# Substitutions in a minibinder against a Hahella DUF6843 protein

Target, a DUF6843 domain-containing protein from Hahella (possibly one domain of it): MNKLPICLLLTSMSLVAACGQKAASPEPEIYLLPDNFVGKFYILFNTPAGEPVRHEKESRIYDIPPSGVLLTQGELNEGWIAAEDVKYYYVREDGQRVEIKGRWTTSLDDTAENRNDPELTIFGGGVGVISDPSIPCSVTYQSYYVGLKADVLEGKNQFGLDEYLDKHPFQCPMK

Starting minibinder, 67 residues: SIVVLRAPADPELIPAIADAVKSYPGADKVIVKLKGSQREFLEVAREVASRLPPDQLVVFENLDSNR

Predicted structure:
Amino acid sequence: MNKLPICLLLTSMSLVAACGQKAASPEPEIYLLPDNFVGKFYILFNTPAGEPVRHEKESRIYDIPPSGVLLTQGELNEGWIAAEDVKYYYVREDGQRVEIKGRWTTSLDDTAENRNDPELTIFGGGVGVISDPSIPCSVTYQSYYVGLKADVLEGKNQFGLDEYLDKHPFQCPMK
Amino acid sequence: SIVVLRAPADPELIPAIADAVKSYPGADKVIVKLKGSQREFLEVAREVASRLPPDQLVVFENLDSNR
Repeated sequence: MNKLPICLLLTSMSLVAACGQKAASPEPEIYLLPDNFVGKFYILFNTPAGEPVRHEKESRIYDIPPSGVLLTQGELNEGWIAAEDVKYYYVREDGQRVEIKGRWTTSLDDTAENRNDPELTIFGGGVGVISDPSIPCSVTYQSYYVGLKADVLEGKNQFGLDEYLDKHPFQCPMK
Repeated sequence: SIVVLRAPADPELIPAIADAVKSYPGADKVIVKLKGSQREFLEVAREVASRLPPDQLVVFENLDSNR
């Protein structure tokens, strides 16, 4: 007599419990940069006014605007990503993609042998959180630099995310 | 004026890190550099940020990148 309600609860609970809330492997990533872009760039996550998460097959796409600040509705792509699963491209005016090397960030160690490396590459790739008085929430972000090692070491083409947020209205997610 | 603090991304240190940040109310910006996994970093940074005064500019950076 009291057995039938338990069967229904088990069915409902089993379906909910299987919803893949474990620490999932991160998706592969593709970063698309404007042609000739150099310097600092950022991705801001959980931004309702930002762009929806885009995919090409299995890869998440980050289409970096000329401002260097991409706002996305998506969450941070948390976890370890293998080097071969992260790609960075310049996008030419005709839409051709030209790969930028440096998928695990080139070392910022400053030596006589590497300071003047002529190869344009990717630096950074760190995760950050900013709490800014101009907005009523904290922002999770990733930050990068594309350019020459000498230029990044000399502080060229830099800007702070706080500088951007001071000038641009920011919409926090719903609680 | 910019204040830079360094600490392990250790959840047991959340109160201590929050107290340290609050001790600089006059700084233009406080940068907290945390060393740990991405999961540890996010846990500590988000929880510390939730305890800070809303009028304080604070930036948390993970010292250990995996991208």

The site centred on a target strand running from G126 to S131. The binder's third strand lay beside it, with V58, F60 and N62 making backbone hydrogen bonds to target S131, V129 and V127. The binder's second helix covered this strand and reached the target loop from L76 to I81, which the binder's tail also met. On the other flank, binder K29 formed a salt bridge with target D162.

All structures and effects described here came from computation, and none was measured. Each round modified the current lead, the best design up to that point.

1. The first round introduced P25R+S65D into binder loops. P25 had no lasting contact with the target, and S65 only grazed target G124, G125 and G126. The variant was predicted to bind more tightly and became the current lead. Its pose shifted, and D65 settled against target V127 while R25 stayed clear of the interface. The new contact may have helped, but the paired substitutions could not be judged separately.

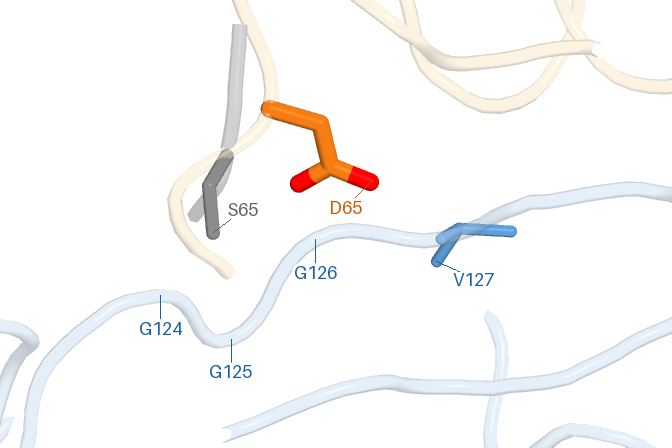
S65D near target G124 to V127, with the old side chain in gray, the new one in orange and target residues in blue. The close-ups each come from a single predicted structure, whose polar contacts are dashed; a bond that most other predictions lack is treated as absent in the text.

2. F41M+L42A+A49I+D55N mainly altered the second helix. F41 had covered target V127, G128 and V129, and L42 had rested against target L76 and E78. A49 lay at the fringe of target S131 and S138, and loop residue D55 at that of target P133. The result was a large predicted loss, and the lead was kept. No reliable placement emerged. Removing an aromatic ring and shortening its neighbour plausibly weakened the helix's hydrophobic face, although any of the substitutions could have contributed.

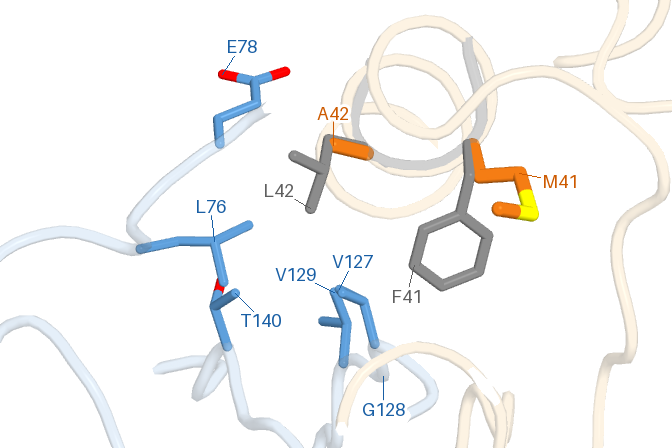
F41M+L42A overlaid on the earlier pose, with target L76, E78 and V127 to V129.

3. V58A shortened a third-strand residue whose backbone was hydrogen-bonded to target S131. It was predicted to be beneficial and was carried forward. A58 made the same bond, which needs no particular side chain, so the contacts did not explain the gain.

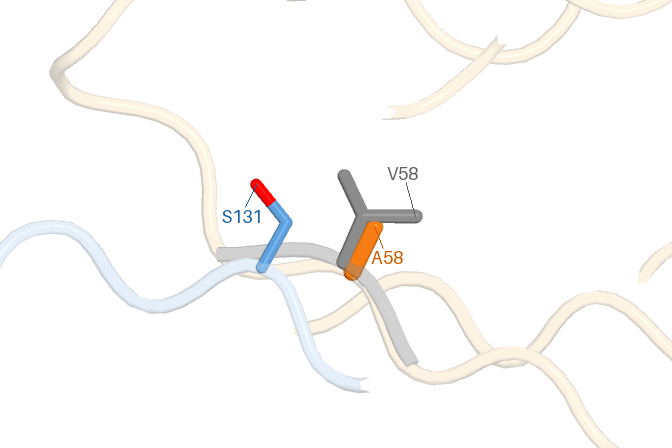
V58A beside target S131.

4. Q38N+D64V+N66W+R67W changed the second helix and the tail. Q38 had lain against target E78 and bonded to the backbone of target G79. D64 had no steady partner, and N66 brushed target G125. R67 had a salt bridge to target E29, hydrogen bonds to the target backbone at N77 and G79, and contact with target I81. This variant ranked lower and was dropped. In its shifted pose, N38 met target V127, W66 met target S107, and W67 met target F123 and G124, while V64 remained free. The new aromatic contacts apparently did not make up for the lost polar network.

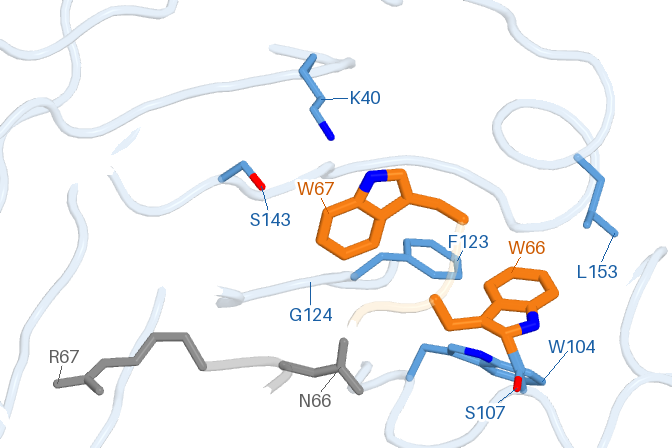
R67W+N66W near target W104, S107, F123 and G124, with the earlier binder overlaid on the new pose.

5. Next came R6Y+N62L+D64G+D65F. R6, in the first strand, and D64 made no regular target contact. N62 shared a backbone hydrogen bond with target V127, and D65 now only skimmed target G125 to V127. The set was predicted to boost binding and became the current lead. L62 kept the backbone bond, Y6 and G64 remained off the target, and F65 lay across target G125, G126 and V127. Glycines leave an exposed backbone that can accommodate a flat ring, but the gain could be assigned only to the whole set.

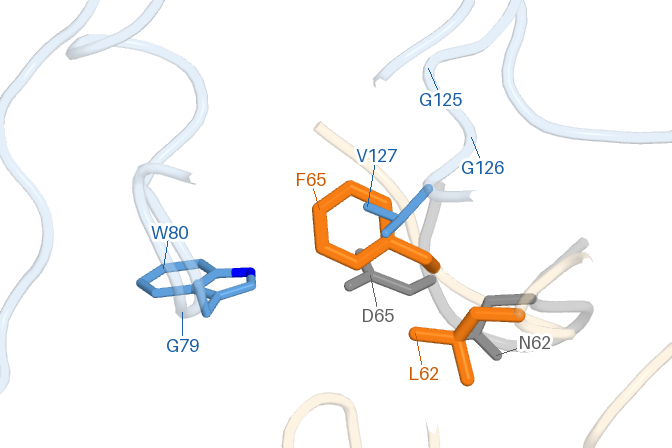
D65F+N62L with target G79, W80 and G125 to V127.

6. F60L+R67N replaced a strand residue and the terminal arginine. F60 had engaged target V129 through both backbone and side chain. R67 had retained its salt bridge and hydrogen bonds and lay against target I81 and Y144. The pair was predicted to be strongly deleterious and was discarded. The complex could not be modelled with confidence. Leucine offers less surface than phenylalanine, and asparagine lacks arginine's charge and reach, so either or both may have mattered.

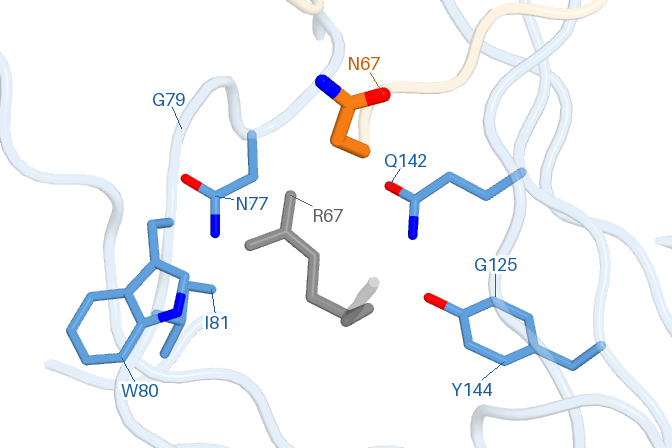
R67N overlaid on the earlier pose, with target N77, G79, W80, I81 and Y144.

7. K29Y placed an aromatic residue in the second strand, where lysine had paired with target D162. The variant ranked far lower, leaving the lead unchanged. It had no dependable binding mode. Tyrosine cannot supply the positive charge, and loss of the salt bridge was a likely cause.

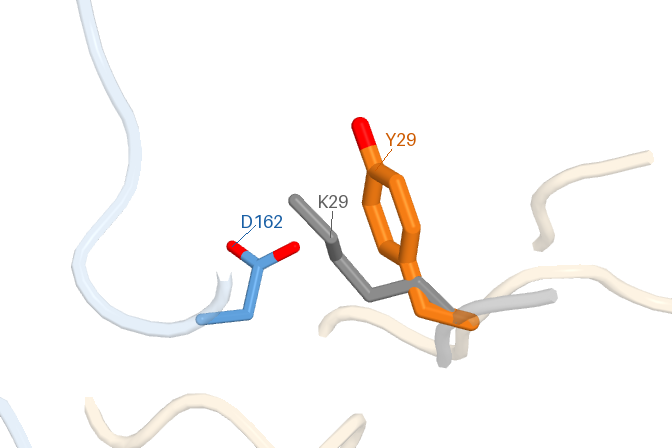
K29Y overlaid on the earlier pose, near target D162.

8. K29L exchanged the same partner of target D162 for an aliphatic residue. It was predicted to bind more weakly and was not kept. L29 made no persistent target contact. The penalty was smaller than with tyrosine, but both results suggested that the charge pair supported this flank.

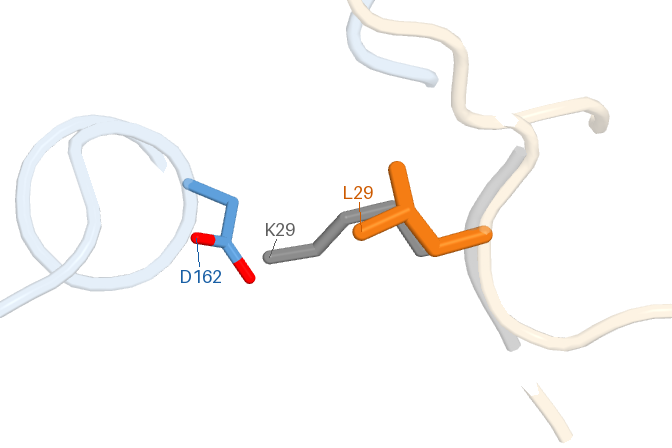
K29L near target D162.

9. A45M+A58P altered two alanines. A45, in the second helix, had sat against target V129, and A58 had bonded to the backbone of target S131. Predicted binding fell sharply, and the pair was rejected. No trustworthy pose was found. Methionine may have crowded the space over target V129, while proline, which lacks an amide hydrogen and restricts the backbone, may have disrupted strand pairing.

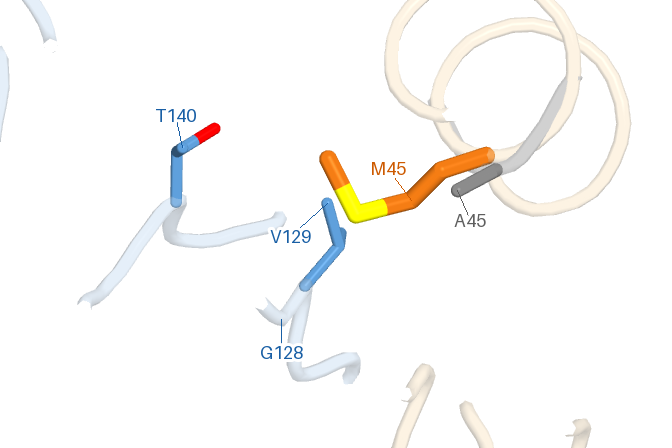
A45M overlaid on the earlier pose, with target G128, V129 and T140.

10. Q38N+L42V+A49Y+L52N ran along the second helix into the following loop. Q38 had contacted target L76, E78 and G79. The rest touched lightly: L42 at target L76, E78, V129 and T140, A49 at target S131 and S138, and L52 at target S131. A large predicted loss followed, and the lead stood. N38 preserved the glutamine's contacts, V42 stayed marginal, and N52 lost touch. Y49 lay against target S131, C137 and S138 and bonded to the target backbone at P136 and C137. These added contacts left the loss unexplained, though a polar residue at 52 might have disturbed the binder's own packing.

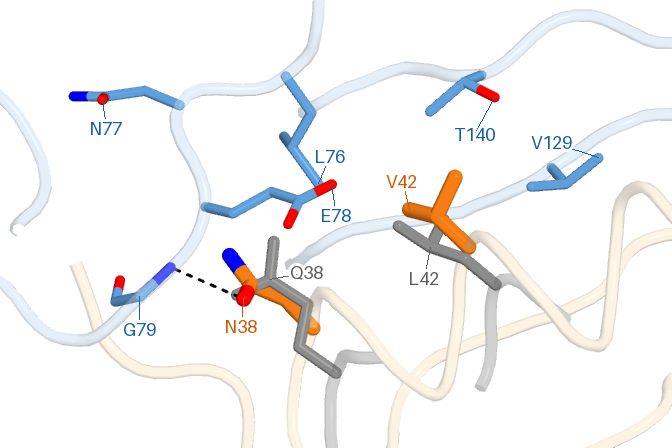
Q38N+L42V with target L76 to G79, V129 and T140.

11. L42F enlarged the helix residue that loosely bordered target L76, E78, V129 and T140. It was predicted to diminish binding and was set aside. F42 pressed against target L76, V127, V129 and T140, and some contacts appeared elsewhere, but binder Q38 lost target L76 and binder F41 lost target V127. The ring seemed to gain its place at its neighbours' expense.

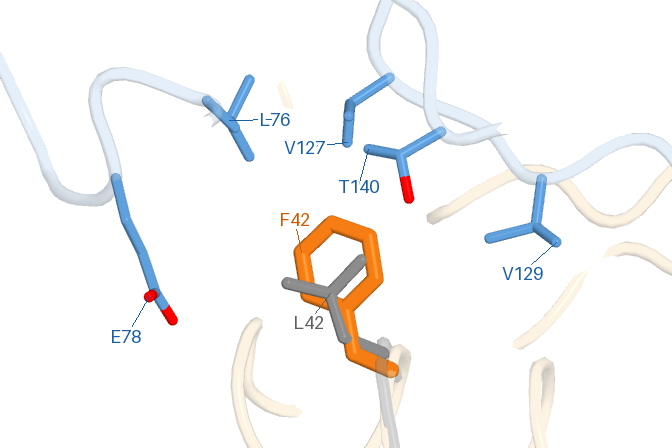
L42F among target L76, E78, V127, V129 and T140.

12. P54F+V59I changed a loop residue that grazed target P133 and a third-strand residue that rested on target I130. The pair was predicted to be neutral, so the lead was retained. F54 stayed peripheral, and I59 kept the contact with target I130, as might be expected of another branched hydrophobic side chain.

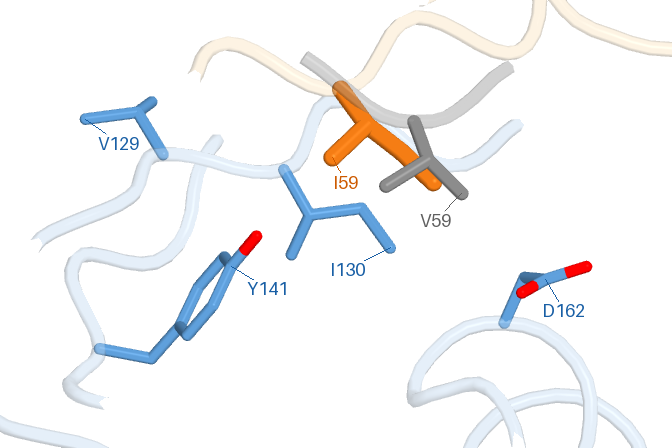
V59I with target V129, I130, Y141 and D162.

13. A58T put a branched polar residue at the position backbone-bonded to target S131. It ranked about level with the lead and was not adopted. T58 maintained the bond. Since threonine is close to valine in size, the earlier gain from alanine was hard to attribute to smallness alone.

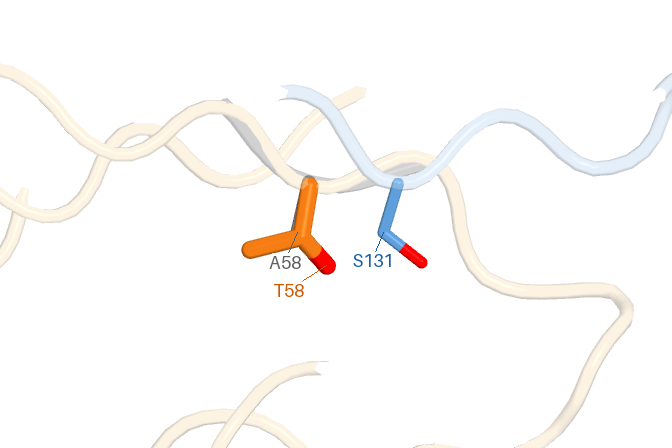
A58T beside target S131.

14. V59T replaced a methyl group with a hydroxyl in the side chain facing target I130. The variant was predicted to bind much more weakly and was abandoned. Its placement on the target was uncertain. Threonine nearly matches valine in shape, and isoleucine had been tolerated, so the likely problem was a polar group in a hydrophobic contact.

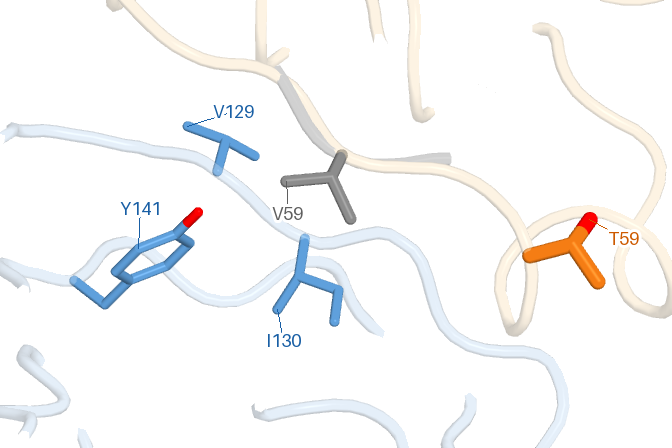
V59T overlaid on the earlier pose, with target V129, I130 and Y141.

15. F65P removed the tail's ring from target G125, G126 and V127. Predicted binding was essentially unchanged, and the lead kept F65. P65 had no stable target contact, while binder L62 gained side-chain contact with target V127. The ring therefore appeared dispensable, perhaps because L62 could compensate.

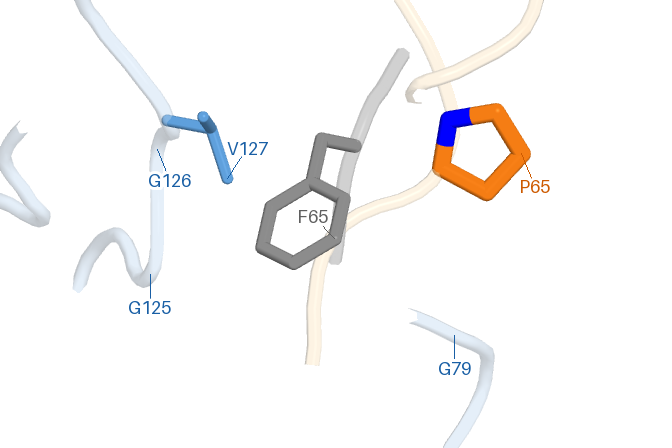
F65P with target G79 and G125 to V127.

16. L52Q+L57Q+F60L+R67K spanned a loop, the third strand and the tail. L52 had brushed target S131, L57 had nestled among target I130, D132, P133 and D162, and F60 had covered target V129. R67 had held its network around target E29, N77 and G79. The combination ranked far lower and was not retained. No convincing complex was obtained. Glutamine made hydrophobic positions polar, and lysine kept the charge without arginine's hydrogen-bonding geometry. F60L again accompanied a change at 67, so their effects remained entangled.

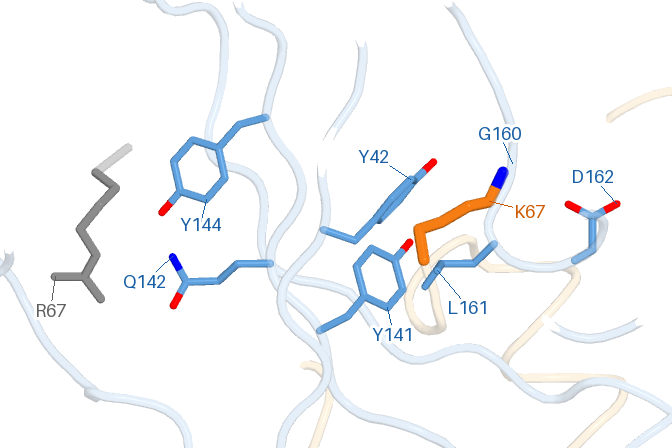
R67K overlaid on the earlier pose, with target Y141, Q142, Y144 and D162.

17. Q38E+R46E+A58V+F65D added acidic residues and restored valine at 58. Q38 had contacted target L76, E78 and G79, R46 had bonded to target T140, A58 had paired with target S131, and F65 had covered target G125 to V127. The net effect was predicted to be neutral, and the lead stayed in place. E38 kept its contacts despite the like charge of target E78, and V58 kept the backbone bond. E46 only grazed target T140, D65 lost contact, and binder R67 let go of target G79 and I81. Binder L62 again reached target V127. These positions seemed permissive, although opposing effects may have cancelled.

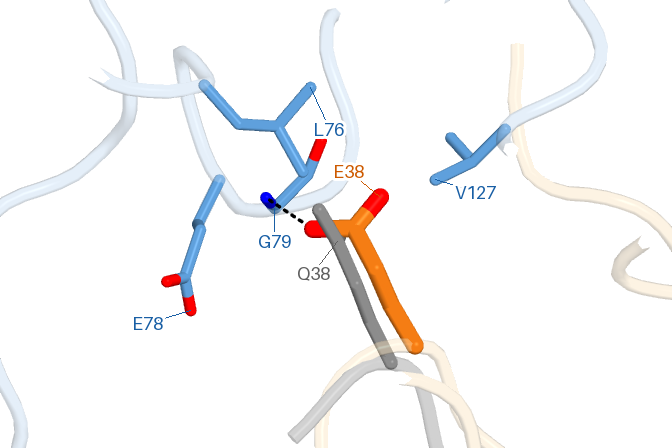
Q38E with target L76, E78, G79 and V127.

The best design came from round 5 and was predicted to bind far more tightly than the start, with a confidently modelled interface. It carried R6Y+P25R+V58A+N62L+D64G+S65F.

Final sequence: SIVVLYAPADPELIPAIADAVKSYRGADKVIVKLKGSQREFLEVAREVASRLPPDQLAVFELLGFNR

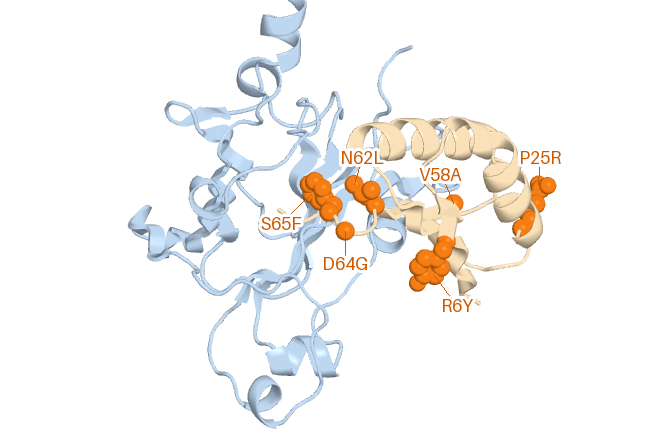
The final complex, with the target in pale blue, the binder in pale orange and side chains that differ from the start as orange spheres.

The predictions favored a binder that paired its backbone with target S131, V129 and V127 through positions 58, 60 and 62, and covered that strand with hydrophobic side chains. The clearest side-chain preferences were valine or isoleucine at binder position 59, against target I130, and a positively charged lysine at 29, opposite target D162. Evidence from combined substitutions also supported keeping binder F41, a small A45 and F60 over target V129, L57 beside target I130, and R67 linking target E29 to the N77 to G79 loop. Binder positions 58 and 65 allowed more variety.

The predictions disfavored a polar group at 59, an uncharged residue at 29 and a bulky ring at 42, and less directly proline within the pairing strand. Extra contacts alone did not reliably improve predicted binding.